The target is the DNA repair protein RadC from Flavobacteriaceae, or possibly one domain of it.

Target sequence: MNLPSNELLGSSQIEIHYKRPPLSESEHITCAENVDTLLRKYINHNQLDFRECFWVILLTNANRVLAVSETSQGTSRGVLTNTKYIFQLALLTNASAIIVAHNHPSGNLNFSERDISETKKIKRLATLMDISLLDHIVITSESFVSMAEENEL

Starting minibinder sequence: KKKKKKKDDDDDDDDDDDEEEDLEIIIEVLIDALVEAFFNGDDDAEIILRKLMKLNPKHLDKFIKRGAKRGDGEDGKEFVEYIIEFFKKAKKSN

In silico complex, binder last:
Amino acid sequence: MNLPSNELLGSSQIEIHYKRPPLSESEHITCAENVDTLLRKYINHNQLDFRECFWVILLTNANRVLAVSETSQGTSRGVLTNTKYIFQLALLTNASAIIVAHNHPSGNLNFSERDISETKKIKRLATLMDISLLDHIVITSESFVSMAEENEL
Amino acid sequence: KKKKKKKDDDDDDDDDDDEEEDLEIIIEVLIDALVEAFFNGDDDAEIILRKLMKLNPKHLDKFIKRGAKRGDGEDGKEFVEYIIEFFKKAKKSN
Repeated sequence: MNLPSNELLGSSQIEIHYKRPPLSESEHITCAENVDTLLRKYINHNQLDFRECFWVILLTNANRVLAVSETSQGTSRGVLTNTKYIFQLALLTNASAIIVAHNHPSGNLNFSERDISETKKIKRLATLMDISLLDHIVITSESFVSMAEENEL
Repeated sequence: KKKKKKKDDDDDDDDDDDEEEDLEIIIEVLIDALVEAFFNGDDDAEIILRKLMKLNPKHLDKFIKRGAKRGDGEDGKEFVEYIIEFFKKAKKSN
């Protein structure tokens, strides 16, 4: 399998924070806590209180991490502005599954109606492309919540 | 008398608009990814193309032409020929 290099050609700049290392074991996701731990390696703590950011985690069919990318560049709406970018990245990395995440600068762990509706949209789009949306994680500076664990996915 | 426009069929109305928008988003993403994979010589191009063909999108020729413009001259022609040949093989594989 040829993984794309750090240079994905597309309509906008793509920033990849993590690539599957060729020499070491790729990270394996088995639960939402694994995702939270993984993301916090790339998200510096203080950013979580200042602006809403959106991330996608790209996975193999064995739930091993291919890449982690922040997809909310200059967003005024977060999830809506990044949908094409998420799937461009998923297709170009040949991902079989994705996990999406965003933060609430307010510290609120409740899912908004917008969070839920955007997740349903991402799930519909993923299904049409034979890509599985495994979870949507909401992160604050102090905690996280999983839509899958809360039966909101 | 005010009728509540109660759309307890909200899924139907929302689904119609969302389906068209969803398909447009997906087609654009698939075409962009297909172009990238093809010009990089990536075997994943066929996988992406199969996804596109199963959607059977309207105006597919228009999207293919946009993708071809990304290739300079000869490369754009090769992209179009690749799509045409794949489509012919897909029809015969039924």

All structures and binding effects described here are computed predictions, and none has been measured.

## Variant 1

With D to R at position 22, A to K at 33 and K to R at 51, the binder is predicted to lose much of its affinity. No reliable pose emerges. In the starting design, our baseline, D22 forms a salt bridge with target R124, A33 sits against target L91 and L92, and K51 hydrogen bonds to the target's M129 backbone. Charge repulsion at 22 and crowding at 33 are both plausible.

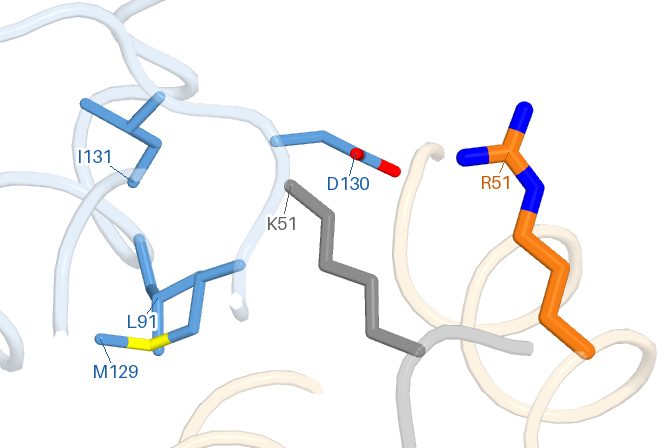
K51R laid onto the earlier pose near target L91, M129 and D130, with the old side chain gray, the new one orange and target residues blue. Here and below, any dashes link polar atoms that lie close in one sampled model; some don't hold up in repeat predictions, and the text doesn't count them.

## Variant 2

It seems that D to E at position 22 with E to A at 36 is very unfavorable to predicted binding. The complex becomes uncertain. Glutamate keeps the charge facing target R124 but changes its reach, while alanine removes most of a side chain lying against target L9 and L92. Either could matter.

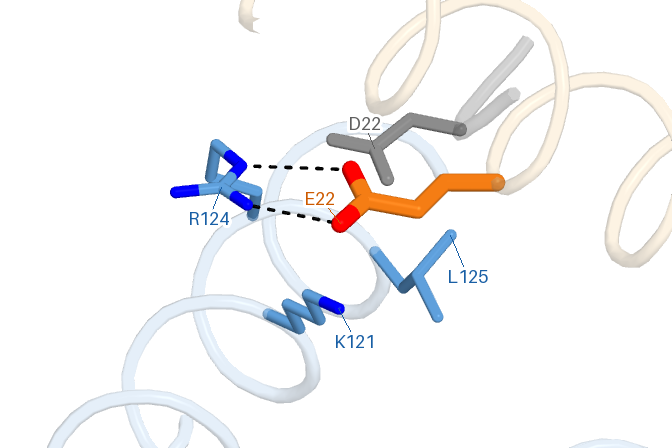
D22E beside target K121, R124 and L125.

## Variant 3

What I to E at position 25 and E to I at 36 do to modelled binding is weaken it greatly. Binder I25 only grazes target T83, K84, K121 and L125, and isoleucine might seem suited to the leucines beside E36. With no dependable pose, the contacts leave this loss unexplained.

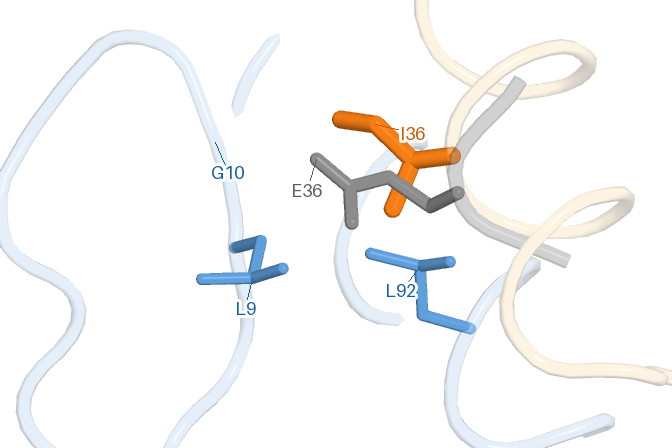
E36I laid onto the earlier pose near target L9, G10 and L92.

## Variant 4

The variant with K to N at position 51 and R to Y at 70 is expected to bind far less tightly than the baseline. Its placement is unresolved. Binder R70 has no stable target contact, so suspicion falls on 51: asparagine is probably too short to both lie along target L91 and reach the M129 backbone.

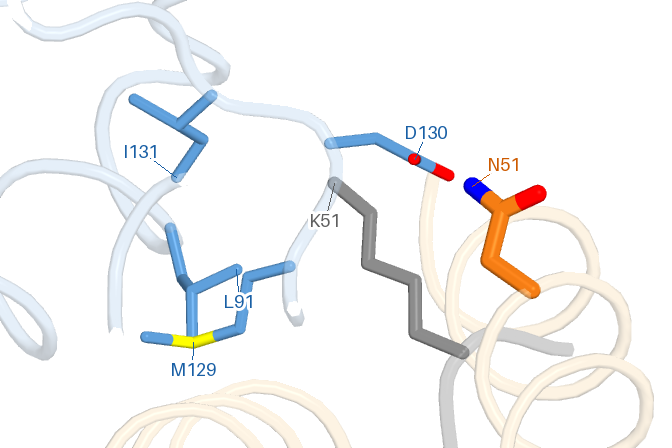
K51N laid onto the earlier pose near target L91, M129 and D130.

## Variant 5

With D to Q at position 18 and V to I at 29, the binder gains predicted affinity. Binder Q18 rests against target R124, whereas the aspartate had no lasting contact. I29 keeps valine's partners, target K84 and F87, and its extra carbon may fill that space better. The salt bridge to K84 also passes from binder E28 to D32. The credit cannot be divided, and both mutations enter the baseline.

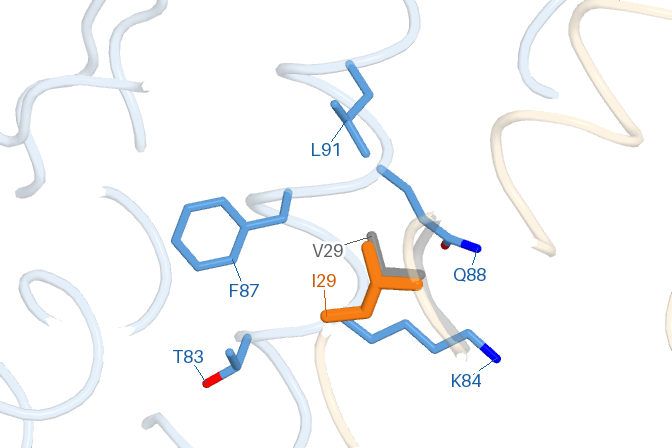
V29I beside target K84, F87 and Q88.

## Variant 6

Placed in the new baseline, I to L at both positions 25 and 26 appears unfavorable to computed binding. Binder L26 still meets target L125, L128 and M129, L25 remains peripheral, and I29 even adds contact with target Q88. The contacts do not explain the loss, though isoleucine's branching may simply fit better.

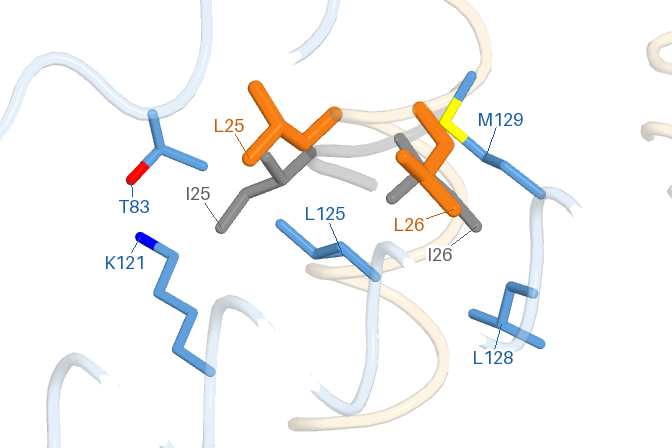
I26L and I25L beside target K121, L125, L128 and M129.

## Variant 7

What D to P at position 32, E to R at 36 and I to T at 48 do to predicted binding is weaken it severely. No convincing complex forms. Proline removes the salt bridge to target K84 and probably distorts the binder's first helix. Arginine reverses the charge beside target L92, and threonine offers target L91 less nonpolar surface.

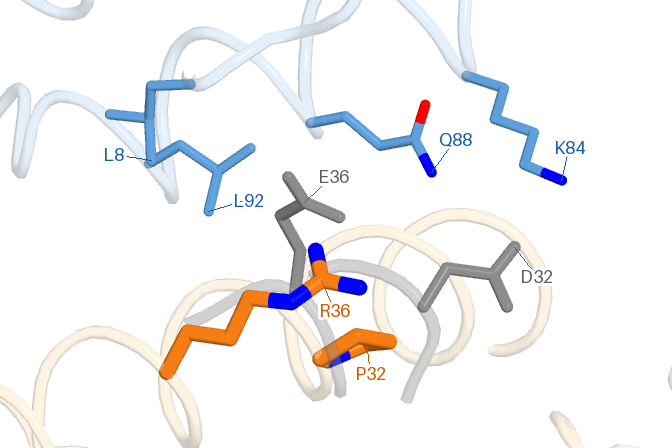
E36R and D32P laid onto the earlier pose near target K84, Q88 and L92.

## Variant 8

The variant with I to V at position 29, L to K at 30 and L to Y at 55 is modelled to bind much less tightly than the baseline. It has no trustworthy pose. The starting design accommodates V29, and binder L55 merely brushes target L128. The likeliest problem is K30, which brings a charge to where leucine lies against target L91 and M129.

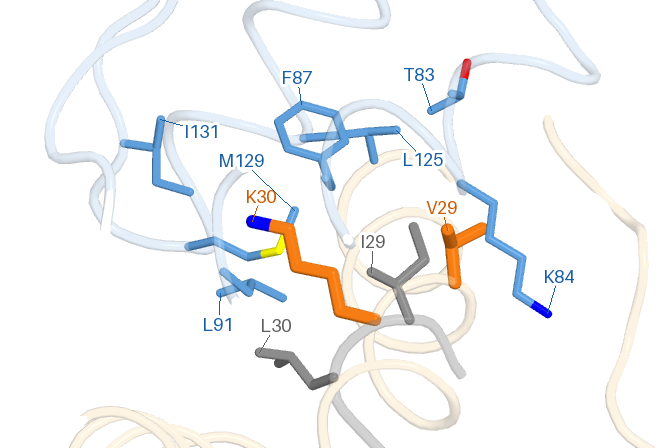
I29V and L30K laid onto the earlier pose near target F87, L91 and M129.

## Variant 9

With L to I at position 30 and L to M at 55, the binder loses predicted affinity. I30 only skims target L91 and M129, and M55 gives up the light contact with target L128. Binder I29 picks up target Q88, but D44 leaves target N94 and K51 loses its hydrogen bond to M129. Shape, as well as hydrophobicity, seems to count here.

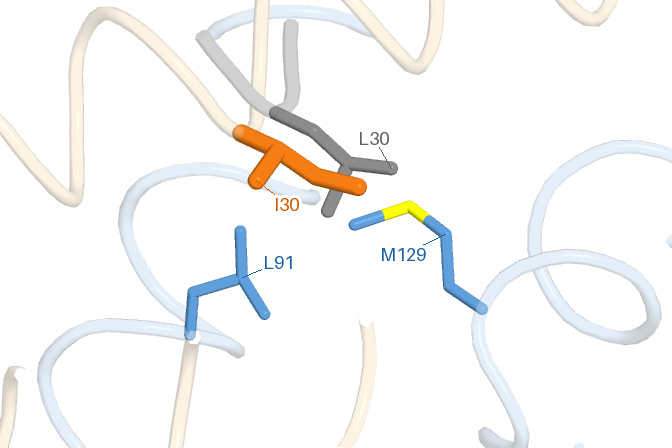
L30I beside target L91 and M129.

## Variant 10

It seems that K to S at position 1 with K to G at 5 is inconsequential for predicted binding. Both sit in the binder's N-terminal loop, with no persistent target contact before or after. The baseline stays.

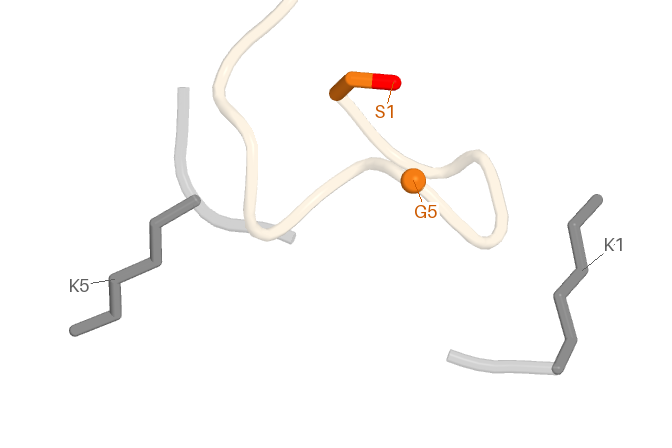
K1S and K5G, with the old binder laid onto the new pose and no target residue close enough to draw.

## Variant 11

K to D at position 3 and D to N at 44 leave computed binding about as it is. Binder position 3 stays clear of the target. N44, in the second helix, trades contact with target M1 and N94 for a hydrogen bond to the L92 backbone, apparently an even exchange. Neither mutation is kept.

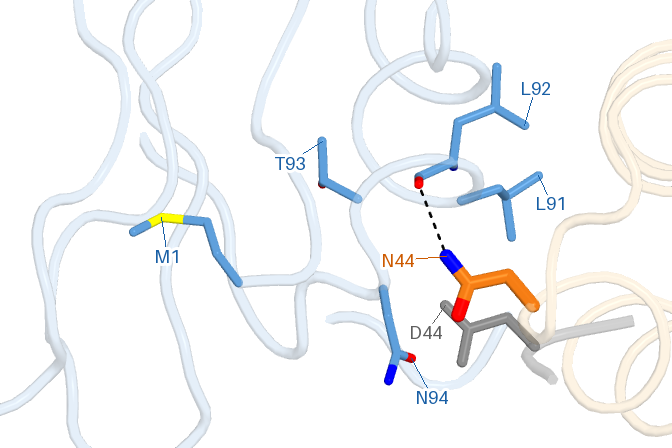
D44N beside target M1, L92 and N94.

## Variant 12

The variant with D to F at position 44, D to F at 72 and F to Y at 79 is predicted to bind more tightly than the baseline. The pose shifts. Binder F44 lies against target L92 and N94, where aspartate met M1 and N94. Positions 72 and 79 had no steady contacts; now F72 brushes target L9, and Y79 rests on target L3 and P4. Binder F39 also gains L3. Aromatic rings covering the target's nonpolar N-terminal stretch and L92 plausibly explain the gain, though no mutation is isolated. All three join the baseline.

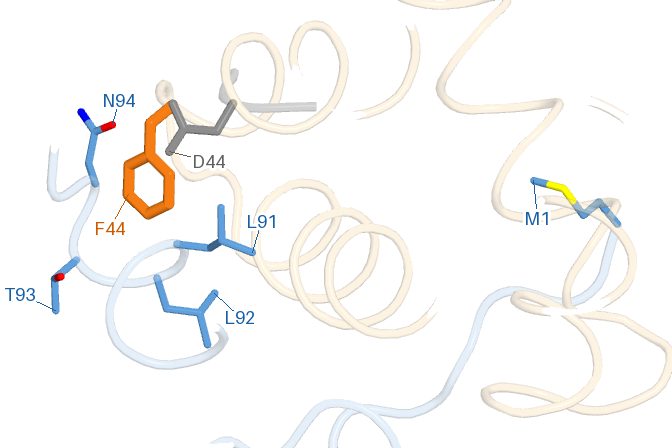
D44F beside target M1, L92 and N94.

## Variant 13

With F to V at position 39, K to I at 51 and Y to E at 79, predicted affinity falls steeply. The binder finds no settled position. F39 and Y79 both cover target L3 and P4, a job for which valine is small and glutamate too polar. Isoleucine also lacks the amine with which K51 can hydrogen bond to the backbone of target M129 and D130.

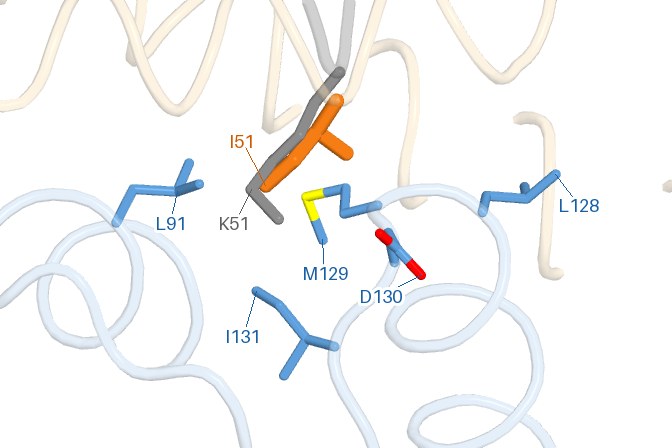
K51I laid onto the earlier pose near target L91, M129 and D130.

## Variant 14

In the model, E to D at position 36 with Y to I at 82 appears highly unfavorable to binding. The shorter D36 hardly reaches target L92, and I82 loses tyrosine's contact with target M1. Binder I25 also slips off target L80, and F39 off L3, suggesting that the whole interface loosens.

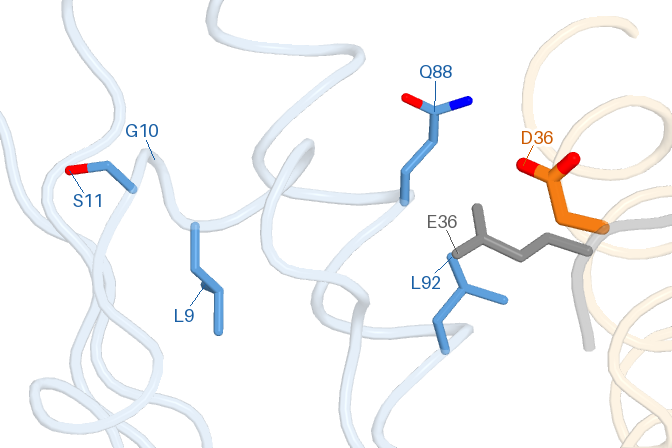
E36D beside target L9, Q88 and L92.

## Variant 15

What I to N at position 26, L to E at 30 and V to T at 35 do to expected binding is weaken it drastically. The pose is indeterminate. Binder V35 only grazes target P4 and L9, but I26 and L30 together cover target L91, L125, L128 and M129. Burying polar groups against that greasy surface is probably costly.

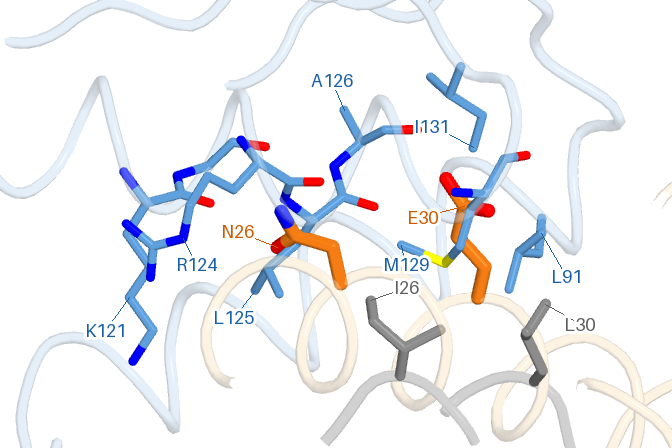
I26N and L30E laid onto the earlier pose near target L91, L125 and M129.

## Variant 16

The variant with L to K at position 30, F to Y at 39 and Y to K at 79 is computed to bind far less tightly than the baseline. No credible pose results. Lysines replace the side chains covering target L91 and M129 at one site and L3 and P4 at another. Either could suffice, so the added hydroxyl at 39 cannot be judged.

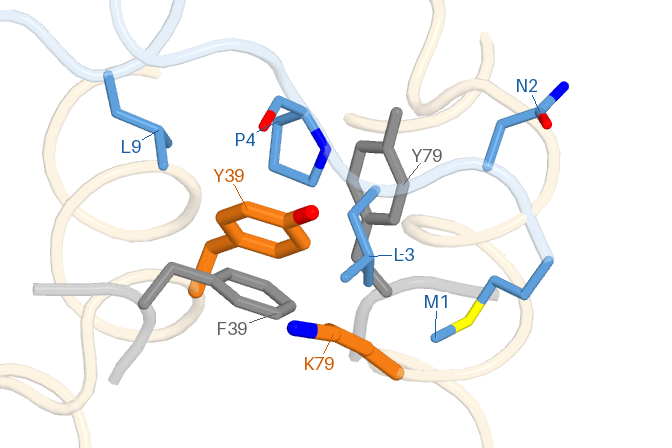
Y79K and F39Y laid onto the earlier pose near target L3, P4 and L9.

## Variant 17

With I to S at position 29, E to M at 36 and D to E at 75, the binder suffers a large predicted loss of affinity. Its placement is again uncertain. Serine would remove most of the packing against target K84 and F87, and methionine changes the contact with target L92. Binder D75 has no regular target partner.

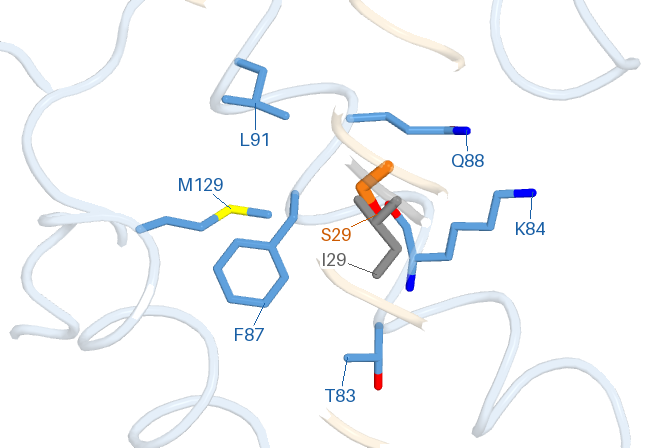
I29S beside target K84, F87 and L91.

## What the target wants

The best design is variant 12, carrying Q18, I29, F44, F72 and Y79. It is predicted to bind far better than the start, with a confidently modelled interface.

Final sequence: KKKKKKKDDDDDDDDDDQEEEDLEIIIEILIDALVEAFFNGDDFAEIILRKLMKLNPKHLDKFIKRGAKRGFGEDGKEYVEYIIEFFKKAKKSN

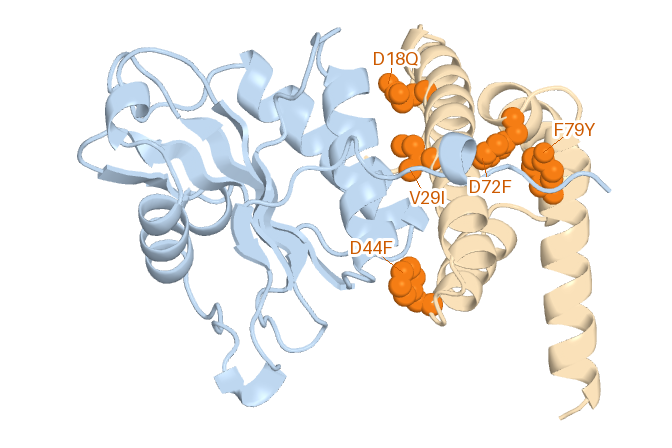
The final complex, with the target pale blue, the binder pale orange and side chains that differ from the start as orange spheres.

The predictions favor a nonpolar core on the binder's first helix: I26 against target L125, L128 and M129, I29 against K84 and F87, L30 against L91 and M129, and a small A33 against L91 and L92. Binder I48 adds cover for L91. Around this core, they favor acidic D22 and D32 opposite target R124 and K84, Q18 beside R124, and a long K51 reaching the M129 and D130 backbone. Aromatics extend the interface, with binder F39, Y79 and Y82 on the target's N-terminal stretch and F44 on L92 and N94.

The predictions argue against polar or charged residues in the core, proline in the first helix, loss of those aromatics, and even leucine and isoleucine swaps around 26 and 30. Binder E36 and K51 look worth keeping, since every variant replacing either fares far worse. Mutations always come in combination here, so each single-position preference remains an inference.